# A nanobody against a TUDOR domain protein from Aureimonas altamirensis

## The starting interface

The target was the hypervirulence associated protein TUDOR domain-containing protein of Aureimonas altamirensis, possibly a single domain of it. All structures and binding effects here were predicted, and none were measured.

Target sequence: MYRKGSKVTWTWGNGTAEGRVEEKFTEKVTRKIAGKSITRNADKDNPAYMVVQDDGAKALKSESELSKA

Starting nanobody (VHH), 125 residues: QVQLVESGGGSVQAGGSLRLSCAASGSTSSIKIMGWFRQAPGKEREGVAALNVRLRLKYYADSVKGRFTVSLDNAKNTVYLQMNSLKPEDTALYYCAALESDDVPSFWRGDGDYWGQGTQVTVSA

Co-folded model of the target and the binder:
Amino acid sequence: MYRKGSKVTWTWGNGTAEGRVEEKFTEKVTRKIAGKSITRNADKDNPAYMVVQDDGAKALKSESELSKA
Amino acid sequence: QVQLVESGGGSVQAGGSLRLSCAASGSTSSIKIMGWFRQAPGKEREGVAALNVRLRLKYYADSVKGRFTVSLDNAKNTVYLQMNSLKPEDTALYYCAALESDDVPSFWRGDGDYWGQGTQVTVSA
């Protein structure tokens, strides 16, 4: 659904974070972010994305956790 | 024990900018979330921006997205709020808050463990 460079949002309580898609995964993916391993069980129907904010902060999110910005 | 001190408030005309600072002192290594709230007269206090300290992920209220930027200088234990394109509706007392857990929904509801005394921002038409 999203391509590299797409602006996406996700929520955390009533706050909204925004970032850009850096990479898409269609298989189970694990990445170490800030010293903690994060796993998403991605597949073709619910891919996962590495999303980056302007200062380089990264989040690994399933498509179902994201919305179009 | 953590103490938070805000600075940088003031008066500015609509369209202007201000930068708020919040210096944290004391046992700051336990802080997981820092951020900003505001309260205008006659309104409920509302969350403005929050930052996860470890991940540096940033979250904003929809009303300030694109205009405000939260950032952290870890070396100074100081969080900033850069406020651009200010509107009269942004007039409020701005509070810094910190939470020792990473439960962002609790933070966003106003359940912070530590609070500053606030710094006034006034935006004239």

Numbering runs sequentially along each chain, without an antibody scheme. The nanobody sat on the target's strands and the G13–N14 turn. In CDR2, Y59 hydrogen-bonded to target W10 and lay against W10, W12, G15, T16 and A17. Binder L57 rested on target Q53, A57 and A59, and binder K58 made a backbone hydrogen bond to Q53 and a salt bridge with target D55. Binder R54 lay against the like-charged target K36.

Framework residues Y60 and D62 hydrogen-bonded to target T16, while CDR3 residues V104, P105 and W108 covered target W12 through G15. Each candidate was made from the best design so far, called the template.

## The CDR2 edge and CDR3

R56Y was tried, and predicted binding dropped. Binder R56 had only grazed target Q53, D55 and A57, yet the tyrosine candidate had no reliable pose. Losing a positive charge near D55 may have mattered, but such light contacts explained little.

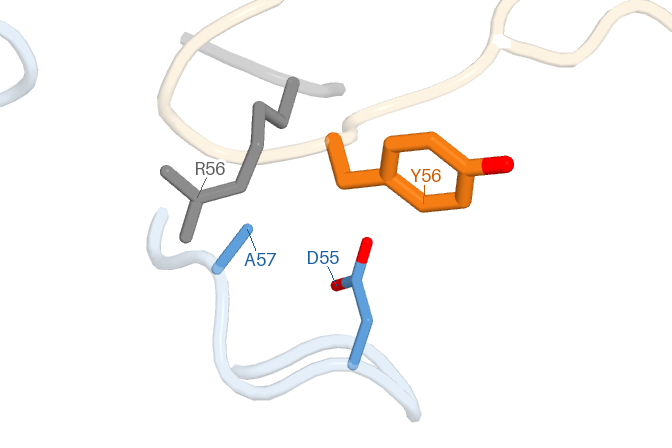
R56Y near target D55 and A57, with the old side chain gray, the new one orange and target residues blue. In every panel, a dashed line is a polar contact in that particular model; the text follows the consensus of the predictions, so the two can differ.

D102E/V104P strengthened predicted binding greatly, and both substitutions entered the template. Binder E102 held no steady contact where aspartate had brushed target W12, and P104 packed on W12 as valine had. Binder I33 now reached W12, while W108 gained a hydrogen bond to its backbone and contact with target G13. The D62 bond to target T16 was lost. Proline restricts the backbone and may have set CDR3 in a better shape, though this pair did not separate the two effects.

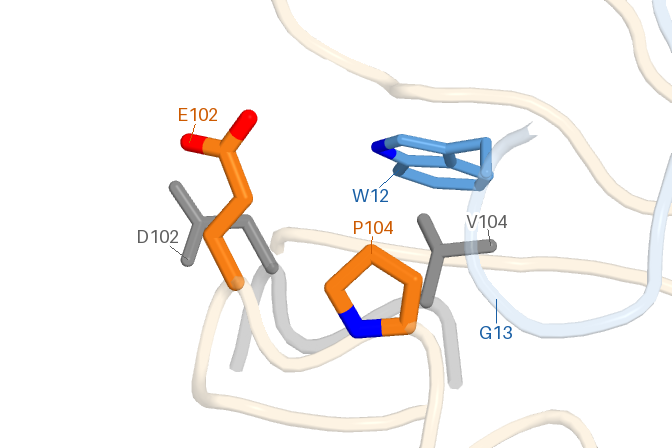
D102E/V104P with target W12 and G13.

## CDR2 against the strands

For L57G/Y59S, the computed effect on binding was strongly unfavorable, and no dependable pose emerged. Binder L57 had covered target Q53, A57 and A59, and Y59 had spanned the surface around target W10. Glycine and serine probably left too little side chain to bury either patch.

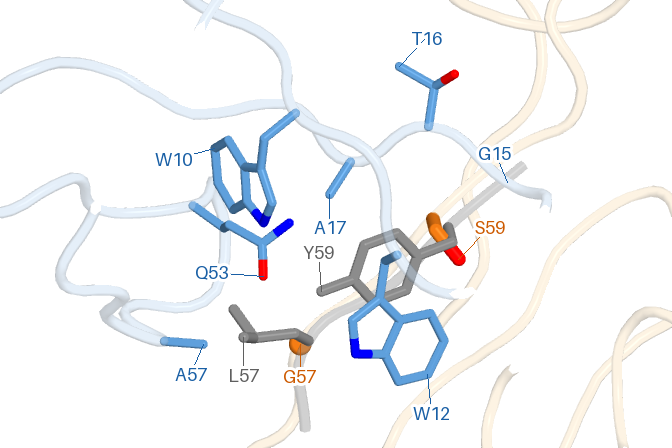
L57G/Y59S with target W10, W12, G15, T16, A17, Q53 and A57.

Judged against the template, L51Y/K58Q conferred greatly diminished predicted binding. The complex could not be placed with confidence. Binder L51 had scarcely met target W12, whereas binder K58 had bonded to target Q53 and paired with D55. Glutamine cannot form that salt bridge, and tyrosine may have crowded the loop, so either could have been responsible.

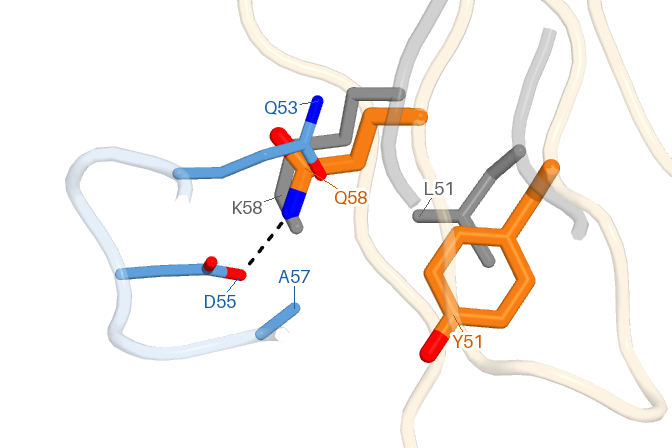
L51Y/K58Q with target Q53, D55 and A57.

Modelled binding by the Y59I candidate trailed far behind the template's, with no trustworthy pose. This single substitution showed that hydrophobicity alone was not enough at binder position 59. Branched isoleucine probably could not replace a flat ring lying across target W10, W12 and G15 through A17, and it had no hydroxyl to offer W10.

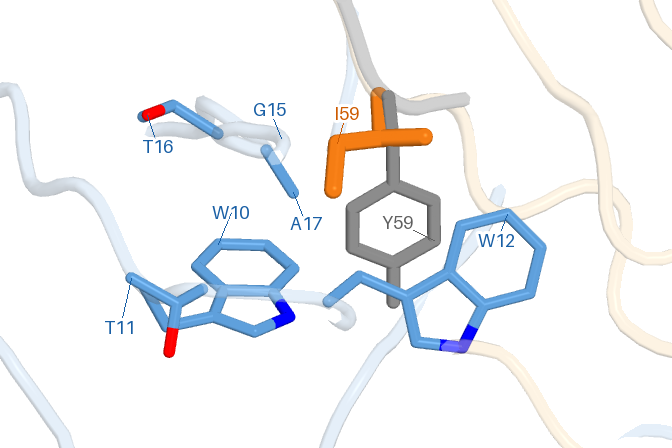
Y59I with target W10, T11, W12, G15, T16 and A17.

## CDR3 at the W12 turn

P105E was tried, and binding rose in the model, so it joined the template. Binder P105 had packed on target G13. Glutamate only skimmed that residue, and neighboring P104 took up the contact. No new salt bridge appeared, so the gain may have come from the loop settling differently.

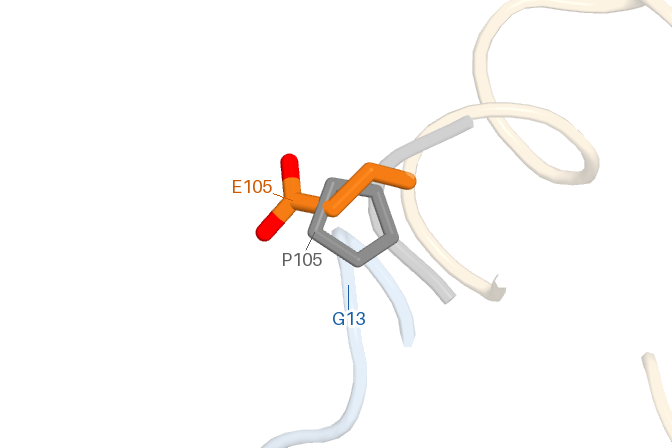
P105E beside target G13.

P104M weakened predicted binding sharply. Methionine still touched target W12 but gave up proline's contact with G13. Binder I33 and N52 both left W12, and W108 lost its hydrogen bond to the W12 backbone. E105 packing on G13 and a restored D62 bond to target T16 did not compensate. The spread of losses suggested that proline organized the residues around it.

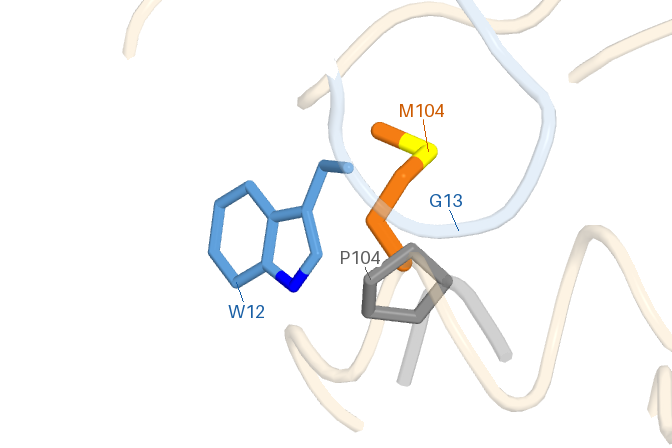
P104M with target W12 and G13.

The modelled effect of P104I/W108R was highly unfavorable, and the pose became uncertain. Binder P104 had covered target W12 and G13, and W108 had bonded to the W12 backbone while lying over G13, N14 and G15. A broad ring plausibly suited this glycine-rich turn better than flexible arginine, but the loss of proline might alone have explained the result.

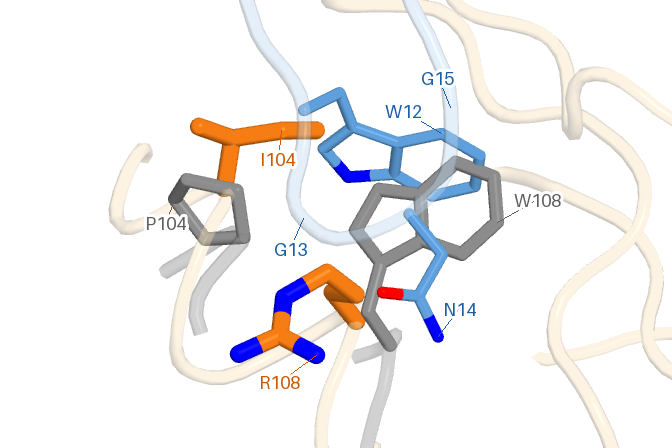
P104I/W108R with target W12, G13, N14 and G15.

## CDR2 and the surroundings of W12

Relative to the template, L57Q/Y59F gave diminished predicted binding. Binder F59 kept tyrosine's packing but lost the hydrogen bond to target W10. Binder Q57 traded leucine's packing for a hydrogen bond to the backbone of target K58. The loop also shifted, bringing binder L55 onto target K36 and I38, and R56 onto target A34, while R54's charge moved away from K36. The retained ring may explain why this setback was milder than those with serine or isoleucine at 59.

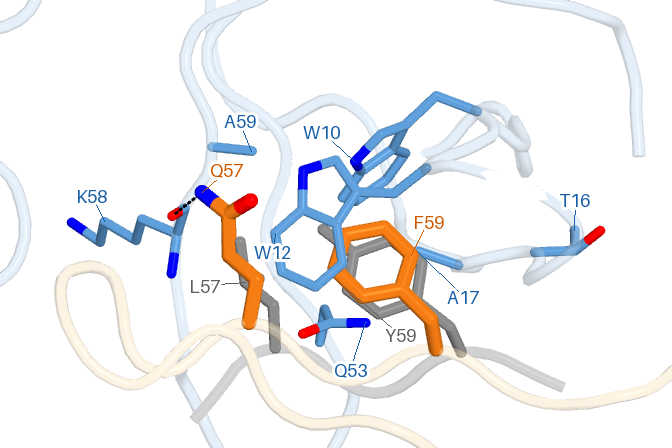
L57Q/Y59F with target W10, W12, T16, A17, Q53, K58 and A59.

Predicted binding by R54L/P104R fell well short of the template's. Binder L54 packed on target A34 instead of K36, removing the like-charge pairing, and E102 formed a salt bridge with K36. Binder R104 kept contact with target W12 but not G13, and A50 and W108 moved onto W12 as N52 left it. Losing proline probably outweighed any electrostatic benefit.

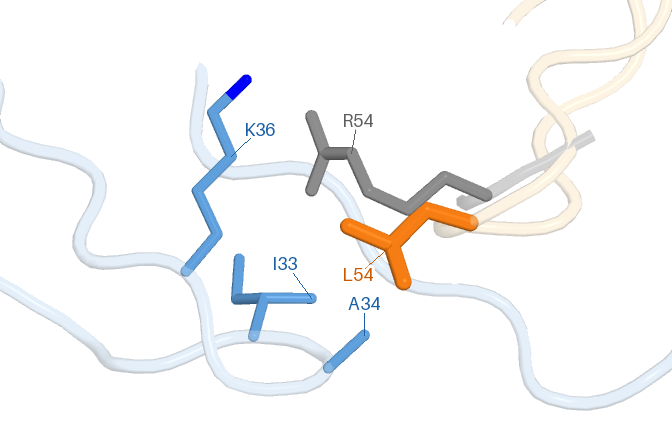
R54L with target I33, A34 and K36.

N52L/P104V was tried, and computed binding dropped steeply. Both new side chains touched target W12, as the old ones had, but position 104 and W108 no longer packed on target G13. Binder L57 also left target Q53. Recovering the D62 bond to T16 and easing the R54 clash with K36 did not rescue the candidate. The result fitted a need for proline, although L52 was not tested alone.

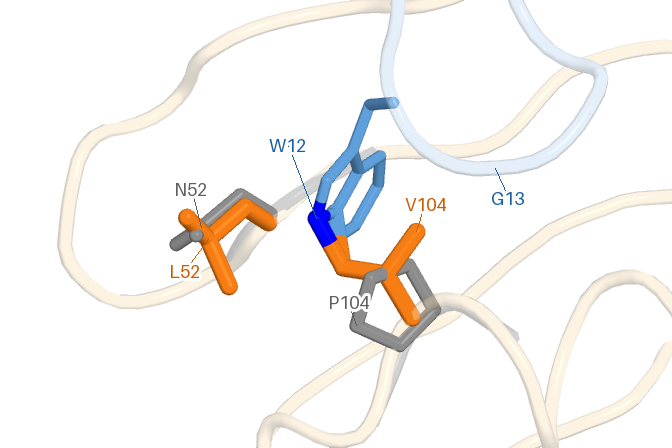
N52L/P104V with target W12 and G13.

L57I/W108F weakened modelled binding severely and left no credible pose, although both substitutions were conservative. Isoleucine branches closer to the backbone than leucine and may have fitted poorly on target Q53, A57 and A59. Phenylalanine offers a smaller ring to the turn and lacks the indole NH that could bond to the target W12 backbone. Their shares of the loss were unresolved.

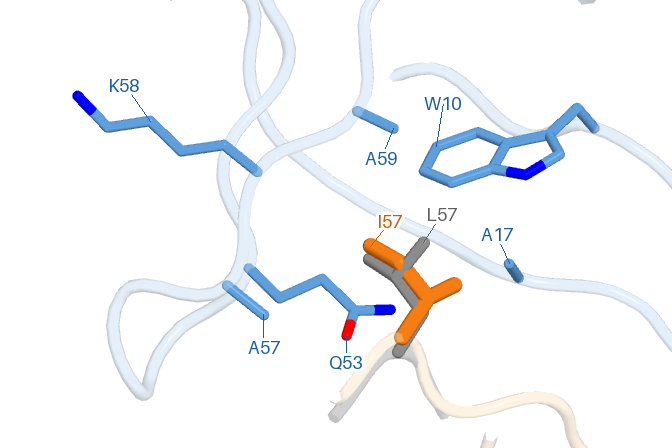
L57I with target W10, A17, Q53, A57, K58 and A59.

For I33T/N52D, the predicted effect was about neutral, and the template was kept. Binder T33 stayed on target W12, while D52 lost the steady contact that asparagine had made there. Binder F107 and W108 packed on W12, D62 regained target T16, L57 left target Q53, and the R54 clash eased. These gains and losses may have cancelled.

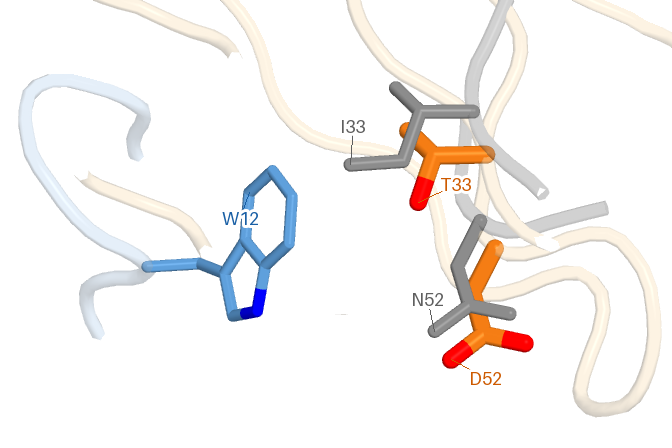
I33T/N52D beside target W12.

## Around target K36 and W12

Against the template, N52D/R54I conferred improved predicted binding, and both were carried forward. Binder D52 packed on target W12 as asparagine had, and I54 kept arginine's packing on target K36 without its repelling charge. Binder L55 also reached K36 and E102 formed a salt bridge with it, though P104 lost target G13. Better charge matching around the lysine was a plausible cause, but neither substitution was made alone.

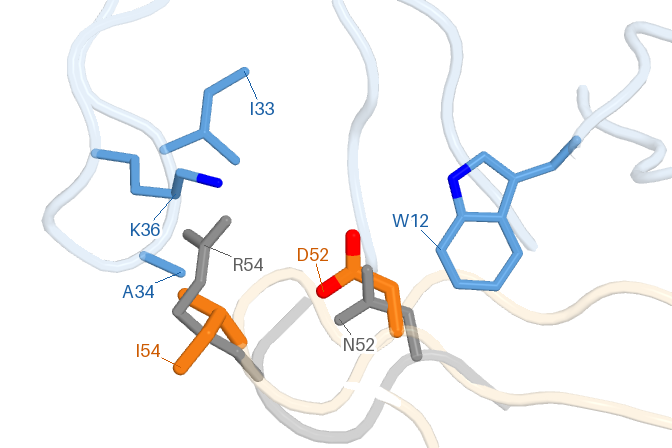
N52D/R54I with target W12, I33, A34 and K36.

Modelled binding by the I54V candidate resembled the template's, and isoleucine stayed. Valine still packed on target K36, suggesting that a smaller nonpolar side chain was sufficient there.

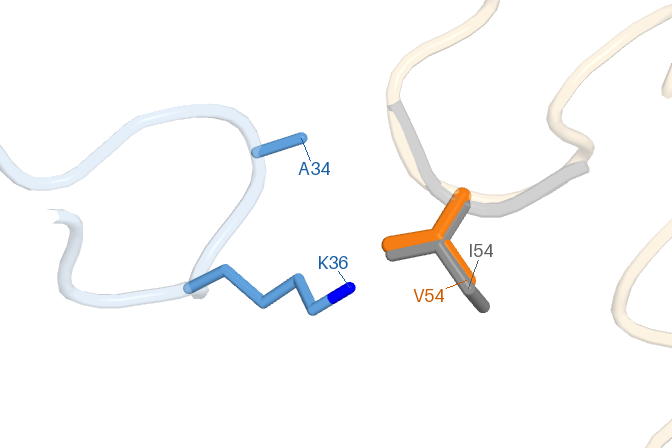
I54V with target A34 and K36.

I33F/P104I was tried, and predicted binding fell markedly. Both new binder residues packed on target W12, like those they replaced, and only D52's contact with W12 disappeared. That hardly explained so large a drop. Phenylalanine may have crowded the site, but the result matched every other candidate that had given up P104.

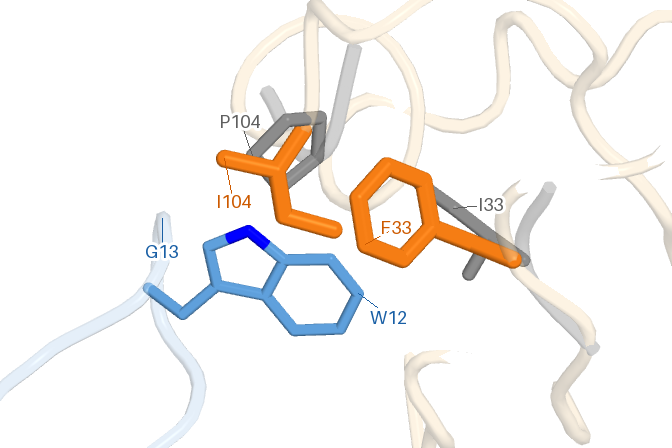
I33F/P104I with target W12 and G13.

E102D left computed binding essentially as it was, and glutamate stayed. The shorter acid kept the salt bridge with target K36, so charge seemed to matter more than length. This also pointed to V104P as the likelier source of the gain from D102E/V104P, although the background had since changed.

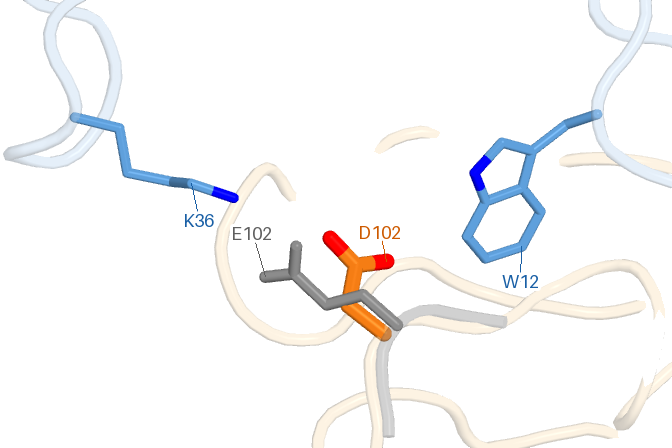
E102D with target W12 and K36.

## What the target wants

The best design carried N52D/R54I/D102E/V104P/P105E. It was predicted to bind far better than the starting nanobody, with a confidently modelled interface.

Final sequence: QVQLVESGGGSVQAGGSLRLSCAASGSTSSIKIMGWFRQAPGKEREGVAALDVILRLKYYADSVKGRFTVSLDNAKNTVYLQMNSLKPEDTALYYCAALESEDPESFWRGDGDYWGQGTQVTVSA

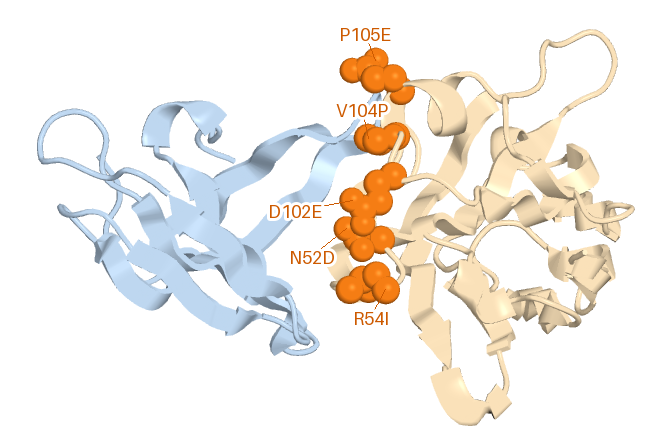
The final complex, with the target pale blue, the binder pale orange and side chains that differ from the start as orange spheres.

The predictions favored a binder built around target W10, W12 and the adjoining turn. The clearest preferences were tyrosine at binder position 59, offering a flat ring and a hydrogen bond to W10, and proline at 104 against W12. They also supported keeping binder W108 over the turn, L57 on the strand surface and K58 paired with target D55, although these were only changed alongside other residues. Glutamate was preferred to proline at 105.

Near target K36, the predictions favored an uncharged, nonpolar residue at binder position 54, either isoleucine or valine, and either acid at 102. They argued against replacing P104, removing the ring at 59 or putting tyrosine in place of R56, and, less directly, against a positive charge facing K36.